Mutations in an antibody Fv against a Methanococcus maripaludis protein

The antibody covers a surface made of a short stretch of strand, a glycine-rich loop and the face of an adjoining helix. The target is a dinitrogenase iron-molybdenum cofactor biosynthesis domain-containing protein from Methanococcus maripaludis. All structures and binding effects described here are computed, and none has been tested experimentally.

Target sequence: MRIAIASEGKDSNSEISSAAARAPYFLIYEDNKLIEAMKNPFAIGGGGAGWSVAHIMAKNKVDLFIAGKIGENLESALKGKNITFKEESGKKVSDIFEKM

Starting Fv: VH: EVQLVQSGAEVKKPGASVKVSCEASGYNFTDSIINWVRQATGQGPEWMGWMYPENDYTGYAQKFQGRVTLTGDTSISTAYMELSSLRSEDTAVYYCARRTVSKDPDLAGSFDLWGRGTLVTVSS VL: DIVMTQSPSILSASVGDRVTITCRASQTVNDYLAWYQQKPAEAPKLLIYKTSNLYSGVPSRFSGSGSGTEFTLTISSLQPDDFGIYYCQQFFGPSFNFGQGTKVEIK

Predicted complex (target, then binder):
Amino acid sequence: MRIAIASEGKDSNSEISSAAARAPYFLIYEDNKLIEAMKNPFAIGGGGAGWSVAHIMAKNKVDLFIAGKIGENLESALKGKNITFKEESGKKVSDIFEKM
Amino acid sequence: EVQLVQSGAEVKKPGASVKVSCEASGYNFTDSIINWVRQATGQGPEWMGWMYPENDYTGYAQKFQGRVTLTGDTSISTAYMELSSLRSEDTAVYYCARRTVSKDPDLAGSFDLWGRGTLVTVSS
Amino acid sequence: DIVMTQSPSILSASVGDRVTITCRASQTVNDYLAWYQQKPAEAPKLLIYKTSNLYSGVPSRFSGSGSGTEFTLTISSLQPDDFGIYYCQQFFGPSFNFGQGTKVEIK
């Protein structure tokens, strides 16, 4: 199972980002192990970041996308790619895996 | 000193492939997306796709999906566009262009730096 | 895909004229609209970004306006260096389409 988490930083101690498609980083986990700290090229500028980010998530075979807040455009784009999503506000990335 | 330097003109036969290079200098190649745009004589520019050098992620225009491959080599700060199954309609100048690296959110996302273009001629 | 349509296709004008070029999007692009100038045998050069902001080094006689689906580029007093082809581009995404161009030529 691949999980992508919108993150304010590069590691698991970072806060989960509420900027969602505009988050500075996406941390990609496979079977609860960090496999990539992806710098987000759509964090700043242009429109339609949700579509571009959903495309990147699909290319990485992401099953679940987690952010502090997920807006309508990103939600629609994730649904169109059959990617499940969840909001987790006020938490660190590591909090997602605490029962390990 | 900030520039994108493209490979030279190419002449190809229908059915062949072409690979155009775009070398970045004067800025950190992995900081920004490279876009590819082509322009046939007397026509407007046509956006083909983007590639992010940091991780080789791509997005393609639907028209070119399946025929175009965008790649990068960070060791030599170079992006590549490969177009396969060439037809005479693919005769055009092919440009690489940088998505802005500005922290100004209004300027960010626009194409502020372009290569000089590479003429690709497809003829039988 | 968002289709970008410019008018007119060709505009004949004299030095000193006020010139207006329009760009229409097939659906809203909000204000994510740029204008480029292209001289013969050169790449396009960015003139205006996000509808109305002048790019560095662009003369103040250039201005842009609009929102949503309808945008204009205005040259308040045409100069000899301003003859060329002008393109709009939406960068709302997910495609980043250009208009077909407007050629501004000497009358």

Residues are numbered sequentially along each chain, without an antibody numbering scheme. On the target, the strand carries Met38 and Lys39, the loop runs through Pro41 and Phe42 to the glycines at 45 to 48, and the helix presents Trp51, His55, Ile56 and Lys59. At the start, heavy-chain CDR-H1 and CDR-H2 lie over the strand, the beginning of the loop and the helix. CDR-H3 and the light chain meet the glycines, and CDR-L3 also reaches target Trp51. Each mutant is built on and compared with the working design, meaning the best one so far.

Heavy-chain Trp50Ile, in CDR-H2, ranks far worse than the starting design. The tryptophan packs against target Phe42 and Ile56, and the mutant cannot be placed on the target with confidence. Isoleucine is hydrophobic too, but probably too small to span the loop and helix as the indole ring does.

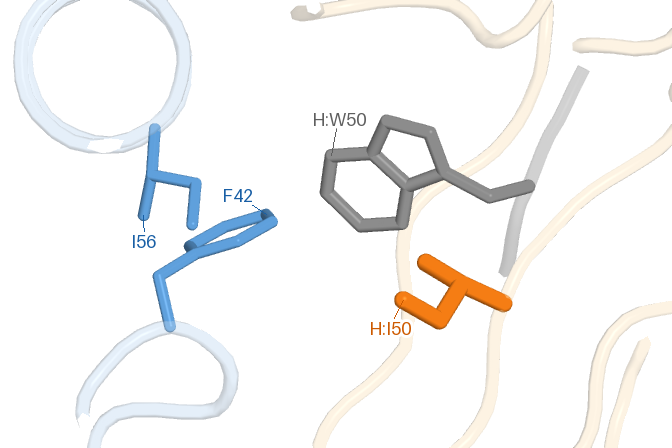
Heavy-chain Trp50Ile beside target Phe42 and Ile56, with the old side chain gray, the new one orange and target residues blue. These views use one predicted model apiece and draw its polar contacts as dashes; some don't hold up in repeat predictions, and the text doesn't count them.

Heavy-chain Tyr57Leu, also in CDR-H2, ranks better and becomes the working design. The tyrosine hydrogen-bonds to target Glu36 and Asn60 and rests on Met38, Ile56 and Asn60. Leucine gives up the polar contacts, keeps Met38 and Ile56, and adds Pro41, while the backbone of heavy-chain Thr58 gains a hydrogen bond to target Lys59. A compact aliphatic side chain seems to suit this nonpolar patch well enough to outweigh the lost bonds.

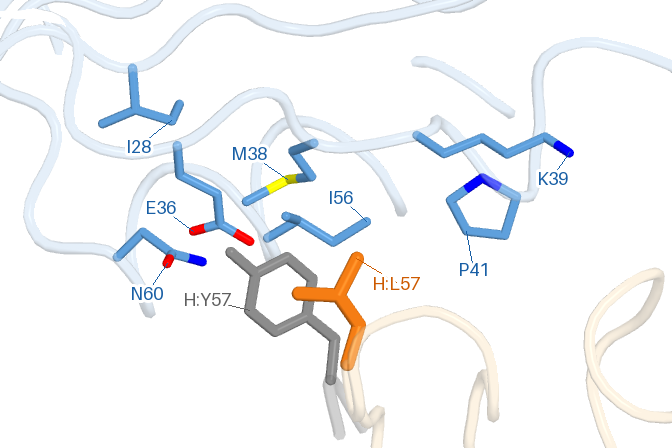
Heavy-chain Tyr57Leu with target Ile28, Glu36, Met38, Lys39, Pro41, Ile56 and Asn60.

With Asn55Val in heavy-chain CDR-H2, the design underperforms badly in silico. The asparagine hydrogen-bonds to the backbone of target Lys39, which a valine side chain cannot do. Losing that anchor on the strand is a plausible cause, though the mutant's placement is too uncertain to confirm it.

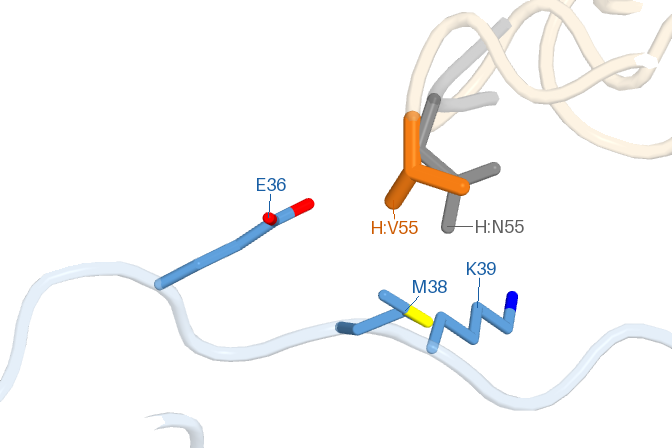
Heavy-chain Asn55Val with target Glu36, Met38 and Lys39.

Light-chain Phe91Tyr, in CDR-L3, ranks about the same, so phenylalanine stays. The original ring lies against target Gly46, whereas the tyrosine only grazes Gly46 and Gly47. The added hydroxyl appears to find no useful partner on the target.

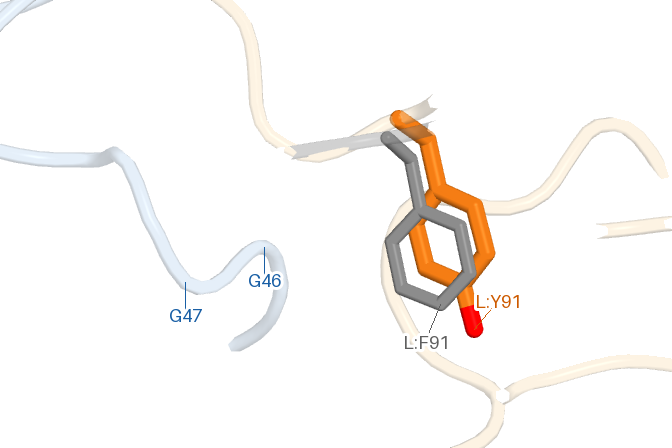
Light-chain Phe91Tyr with target Gly46 and Gly47.

Heavy-chain Tyr52Trp ranks far lower than the working design. This CDR-H2 tyrosine lies against target Lys39 and Pro41, and with tryptophan no reliable binding mode emerges. Aromatic rings generally pack well on proline, so the larger ring system may simply be the wrong shape for the space.

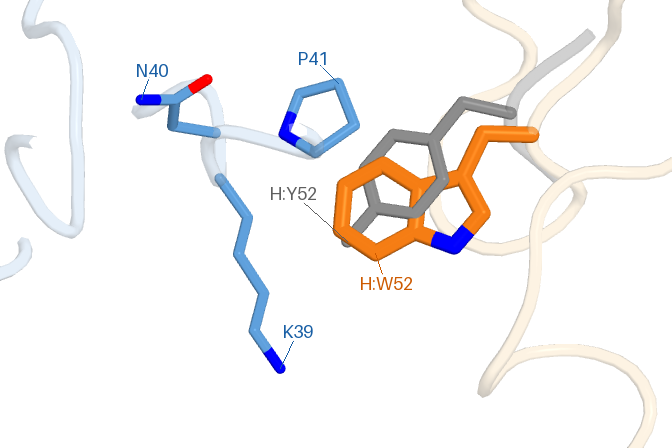
Heavy-chain Tyr52Trp with target Lys39, Asn40 and Pro41.

In CDR-L1, light-chain Tyr32Arg ranks worse. Arginine keeps the tyrosine's packing on target Gly46 and Gly47 but brings a positive charge close to target Arg22. Heavy-chain Thr58 also loses its backbone bond to target Lys59, heavy-chain Ala108 leaves target Ile44, and light-chain Phe92 leaves target Gly47. Repulsion may be unsettling the wider interface.

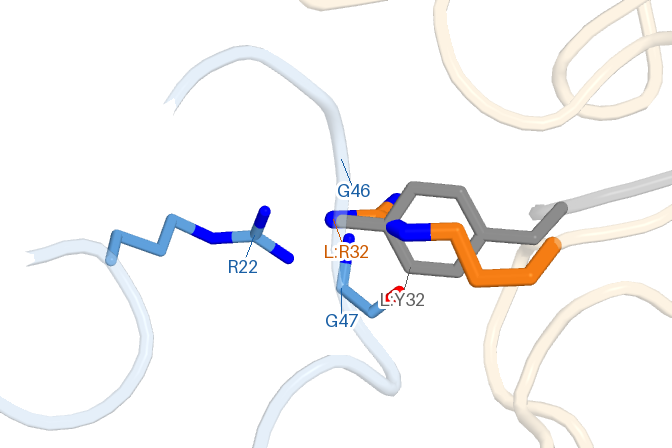
Light-chain Tyr32Arg with target Arg22, Gly46 and Gly47.

Light-chain Tyr32Glu comes out roughly level with the working design, and tyrosine is kept. Glutamate makes only faint contact with target Gly46 and Gly47. The heavy-chain Thr58 bond to target Lys59 goes, as do light-chain Phe92's packing on target Gly47 and its backbone bond to Gly48. The contacts do not explain why these losses cost so little, although a negative charge should be more welcome than a positive one near target Arg22.

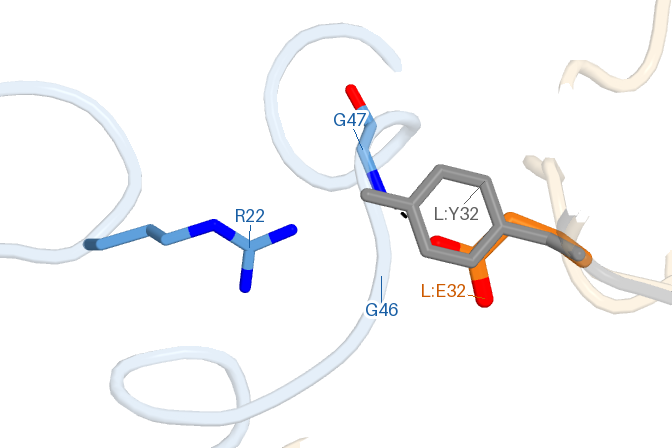
Light-chain Tyr32Glu with target Arg22, Gly46 and Gly47.

The heavy-chain Tyr52Asn mutant ranks much worse. Its position on the target is uncertain, but a short amide is unlikely to replace the flat surface that tyrosine offers to target Lys39 and Pro41.

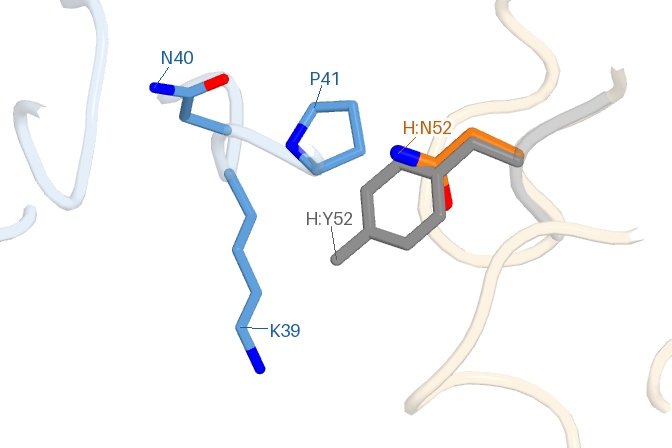
Heavy-chain Tyr52Asn laid onto the earlier design's pose, with target Lys39, Asn40 and Pro41.

Heavy-chain Trp50Arg underperforms by a wide margin in silico. No dependable complex is predicted once the tryptophan on target Phe42 and Ile56 is gone. Arginine has length, but like isoleucine it lacks the broad ring, and its charge is presumably ill suited to these nonpolar neighbors.

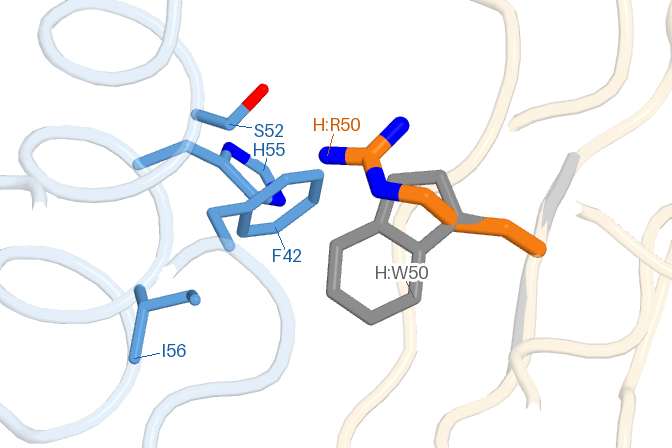
Heavy-chain Trp50Arg laid onto the earlier design's pose, with target Phe42, Ser52, His55 and Ile56.

Heavy-chain Ala108Gly, in CDR-H3, outperforms the working design in silico and is carried forward. Alanine packs on target Ile44 and makes a backbone hydrogen bond with Gly46, while glycine merely brushes Gly45, Gly46 and Gly47. The gains lie elsewhere: light-chain Phe91 forms a backbone bond with target Gly48, and light-chain Phe92 exchanges target Gly47 for Asn73. Removing the methyl group may give the opposing loops room or flexibility to settle differently.

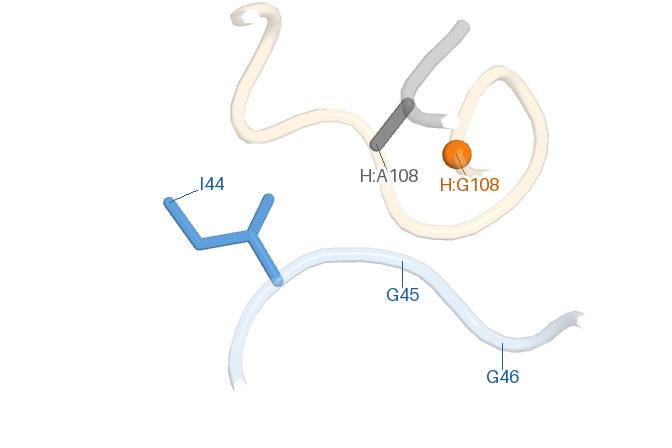
Heavy-chain Ala108Gly with target Ile44, Gly45 and Gly46.

Heavy-chain Tyr52Asp ranks far below the updated working design. The ring against target Lys39 and Pro41 is lost, and the mutant has no convincing placement. Aspartate could in principle pair with the lysine, but that apparently does not make up for the missing packing.

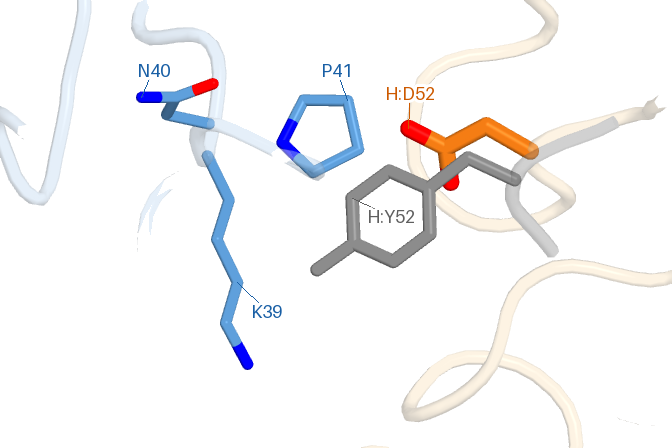
Heavy-chain Tyr52Asp with target Lys39, Asn40 and Pro41.

For heavy-chain Tyr52Gln the ranking is far lower, again without a trustworthy model of the complex. Glutamine reaches further than asparagine or aspartate, yet is likewise a poor substitute for a ring on target Lys39 and Pro41. Taken with the tryptophan result, this suggests that the site needs tyrosine's particular size and shape.

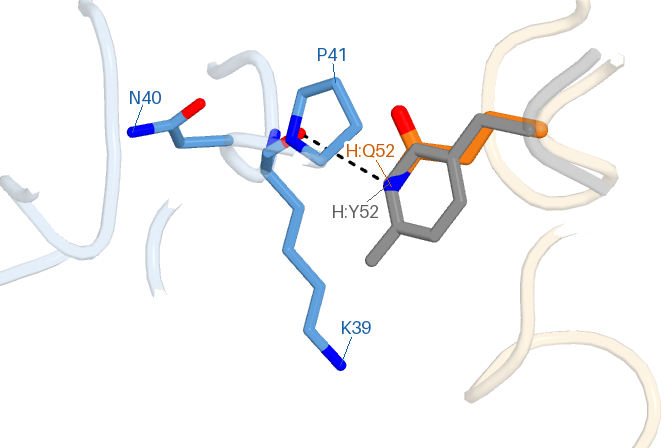
Heavy-chain Tyr52Gln with target Lys39, Asn40 and Pro41.

Light-chain Gly93Trp, in CDR-L3, ranks lower. The glycine hardly contacts target Gly48 and Trp51, and the new ring does pack on Trp51. However, heavy-chain Trp50 loses the contact it now has with target Pro41, and heavy-chain Arg99 loses its hydrogen bond to the backbone of target Ile44. The added bulk may win a local contact by shifting the heavy chain on the loop.

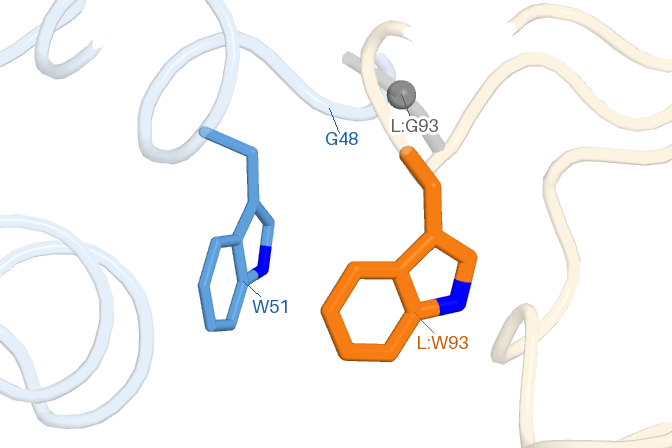
Light-chain Gly93Trp with target Gly48 and Trp51.

Heavy-chain Trp50Phe ranks far worse. In the working design, the tryptophan covers target Pro41, Phe42 and Ile56, and with phenylalanine the binding mode becomes uncertain. Aromatic character alone seems insufficient, and all the replacements at this position point to a need for the full indole.

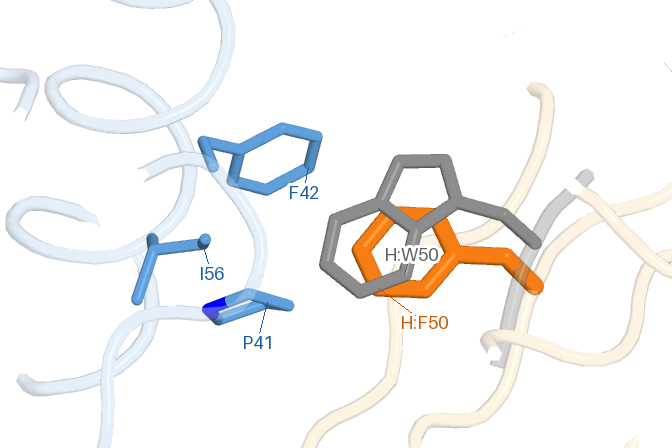
Heavy-chain Trp50Phe with target Pro41, Phe42 and Ile56.

Light-chain Phe92Met, in CDR-L3, ranks higher and joins the working design. Phenylalanine packs on target Trp51 and Asn73 and makes a backbone hydrogen bond with Gly48. Methionine retains only the Trp51 contact, while heavy-chain Arg99 gains packing on target Gly45. A flexible side chain may fit the target's indole more comfortably, but the contacts alone do not account for the gain.

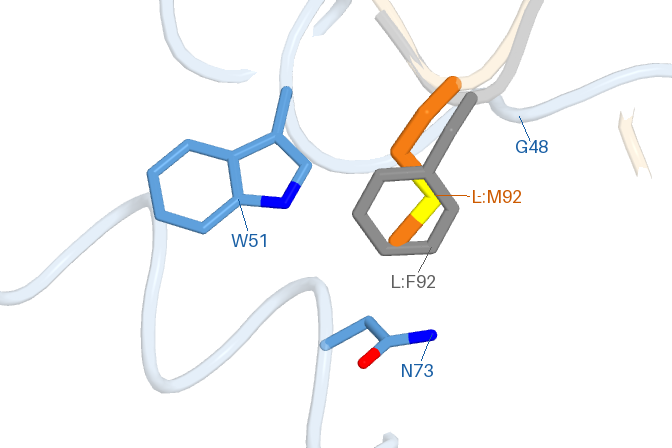
Light-chain Phe92Met with target Gly48, Trp51 and Asn73.

On this background, light-chain Tyr32Arg underperforms heavily in silico. The tyrosine now rests on target Gly47 and Gly48, whereas arginine only skims Gly46 to Gly48, and heavy-chain Arg99 loses its packing on target Gly45. No close approach to target Arg22 appears this time, and glutamate tolerated similarly weak packing earlier. Positive charge may still be the problem, but neither direct repulsion nor lost packing explains every result here.

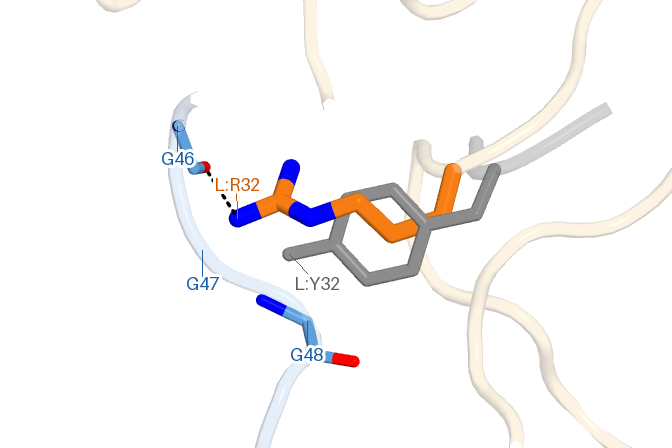
Light-chain Tyr32Arg with target Gly46, Gly47 and Gly48.

The best design overall combines heavy-chain Tyr57Leu and Ala108Gly with light-chain Phe92Met. It ranks far better than the start, and its interface is predicted with moderate confidence.

Final Fv: VH: EVQLVQSGAEVKKPGASVKVSCEASGYNFTDSIINWVRQATGQGPEWMGWMYPENDLTGYAQKFQGRVTLTGDTSISTAYMELSSLRSEDTAVYYCARRTVSKDPDLGGSFDLWGRGTLVTVSS VL: DIVMTQSPSILSASVGDRVTITCRASQTVNDYLAWYQQKPAEAPKLLIYKTSNLYSGVPSRFSGSGSGTEFTLTISSLQPDDFGIYYCQQFMGPSFNFGQGTKVEIK

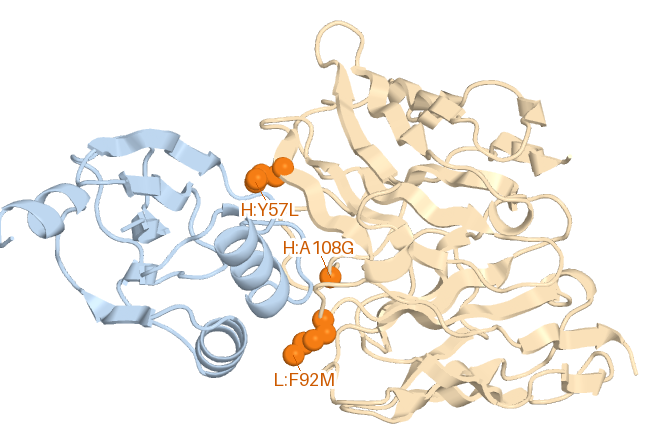
The whole final complex, with the target pale blue, the binder pale orange and side chains that differ from the start as orange spheres.

Against this target, the predictions favor close nonpolar packing around its Met38, Pro41, Phe42 and Ile56. Heavy-chain Trp50 and Tyr52 appear central to that packing and tolerate none of the replacements tried, even aromatic ones. Heavy-chain position 57 does better with leucine than tyrosine, and position 55 favors asparagine, which can bond to the backbone of target Lys39. Heavy-chain Ile33 and light-chain Phe96 also rest on target Phe42, and heavy-chain Thr58 bonds to target Lys59, though these positions are untested.

The target's glycine-rich loop offers mostly backbone. In the final model it is held by hydrogen bonds from heavy-chain Arg99, Thr100 and Gly109 and light-chain Phe91, with light-chain Tyr32 lying against it. The predictions favor glycine at heavy-chain 108 beside this loop, and methionine at light-chain 92 next to light-chain Pro94 on target Trp51. They disfavor arginine at light-chain 32, a bulky ring at light-chain 93, and valine at heavy-chain 55, and above all they favor leaving heavy-chain Trp50 and Tyr52 in place.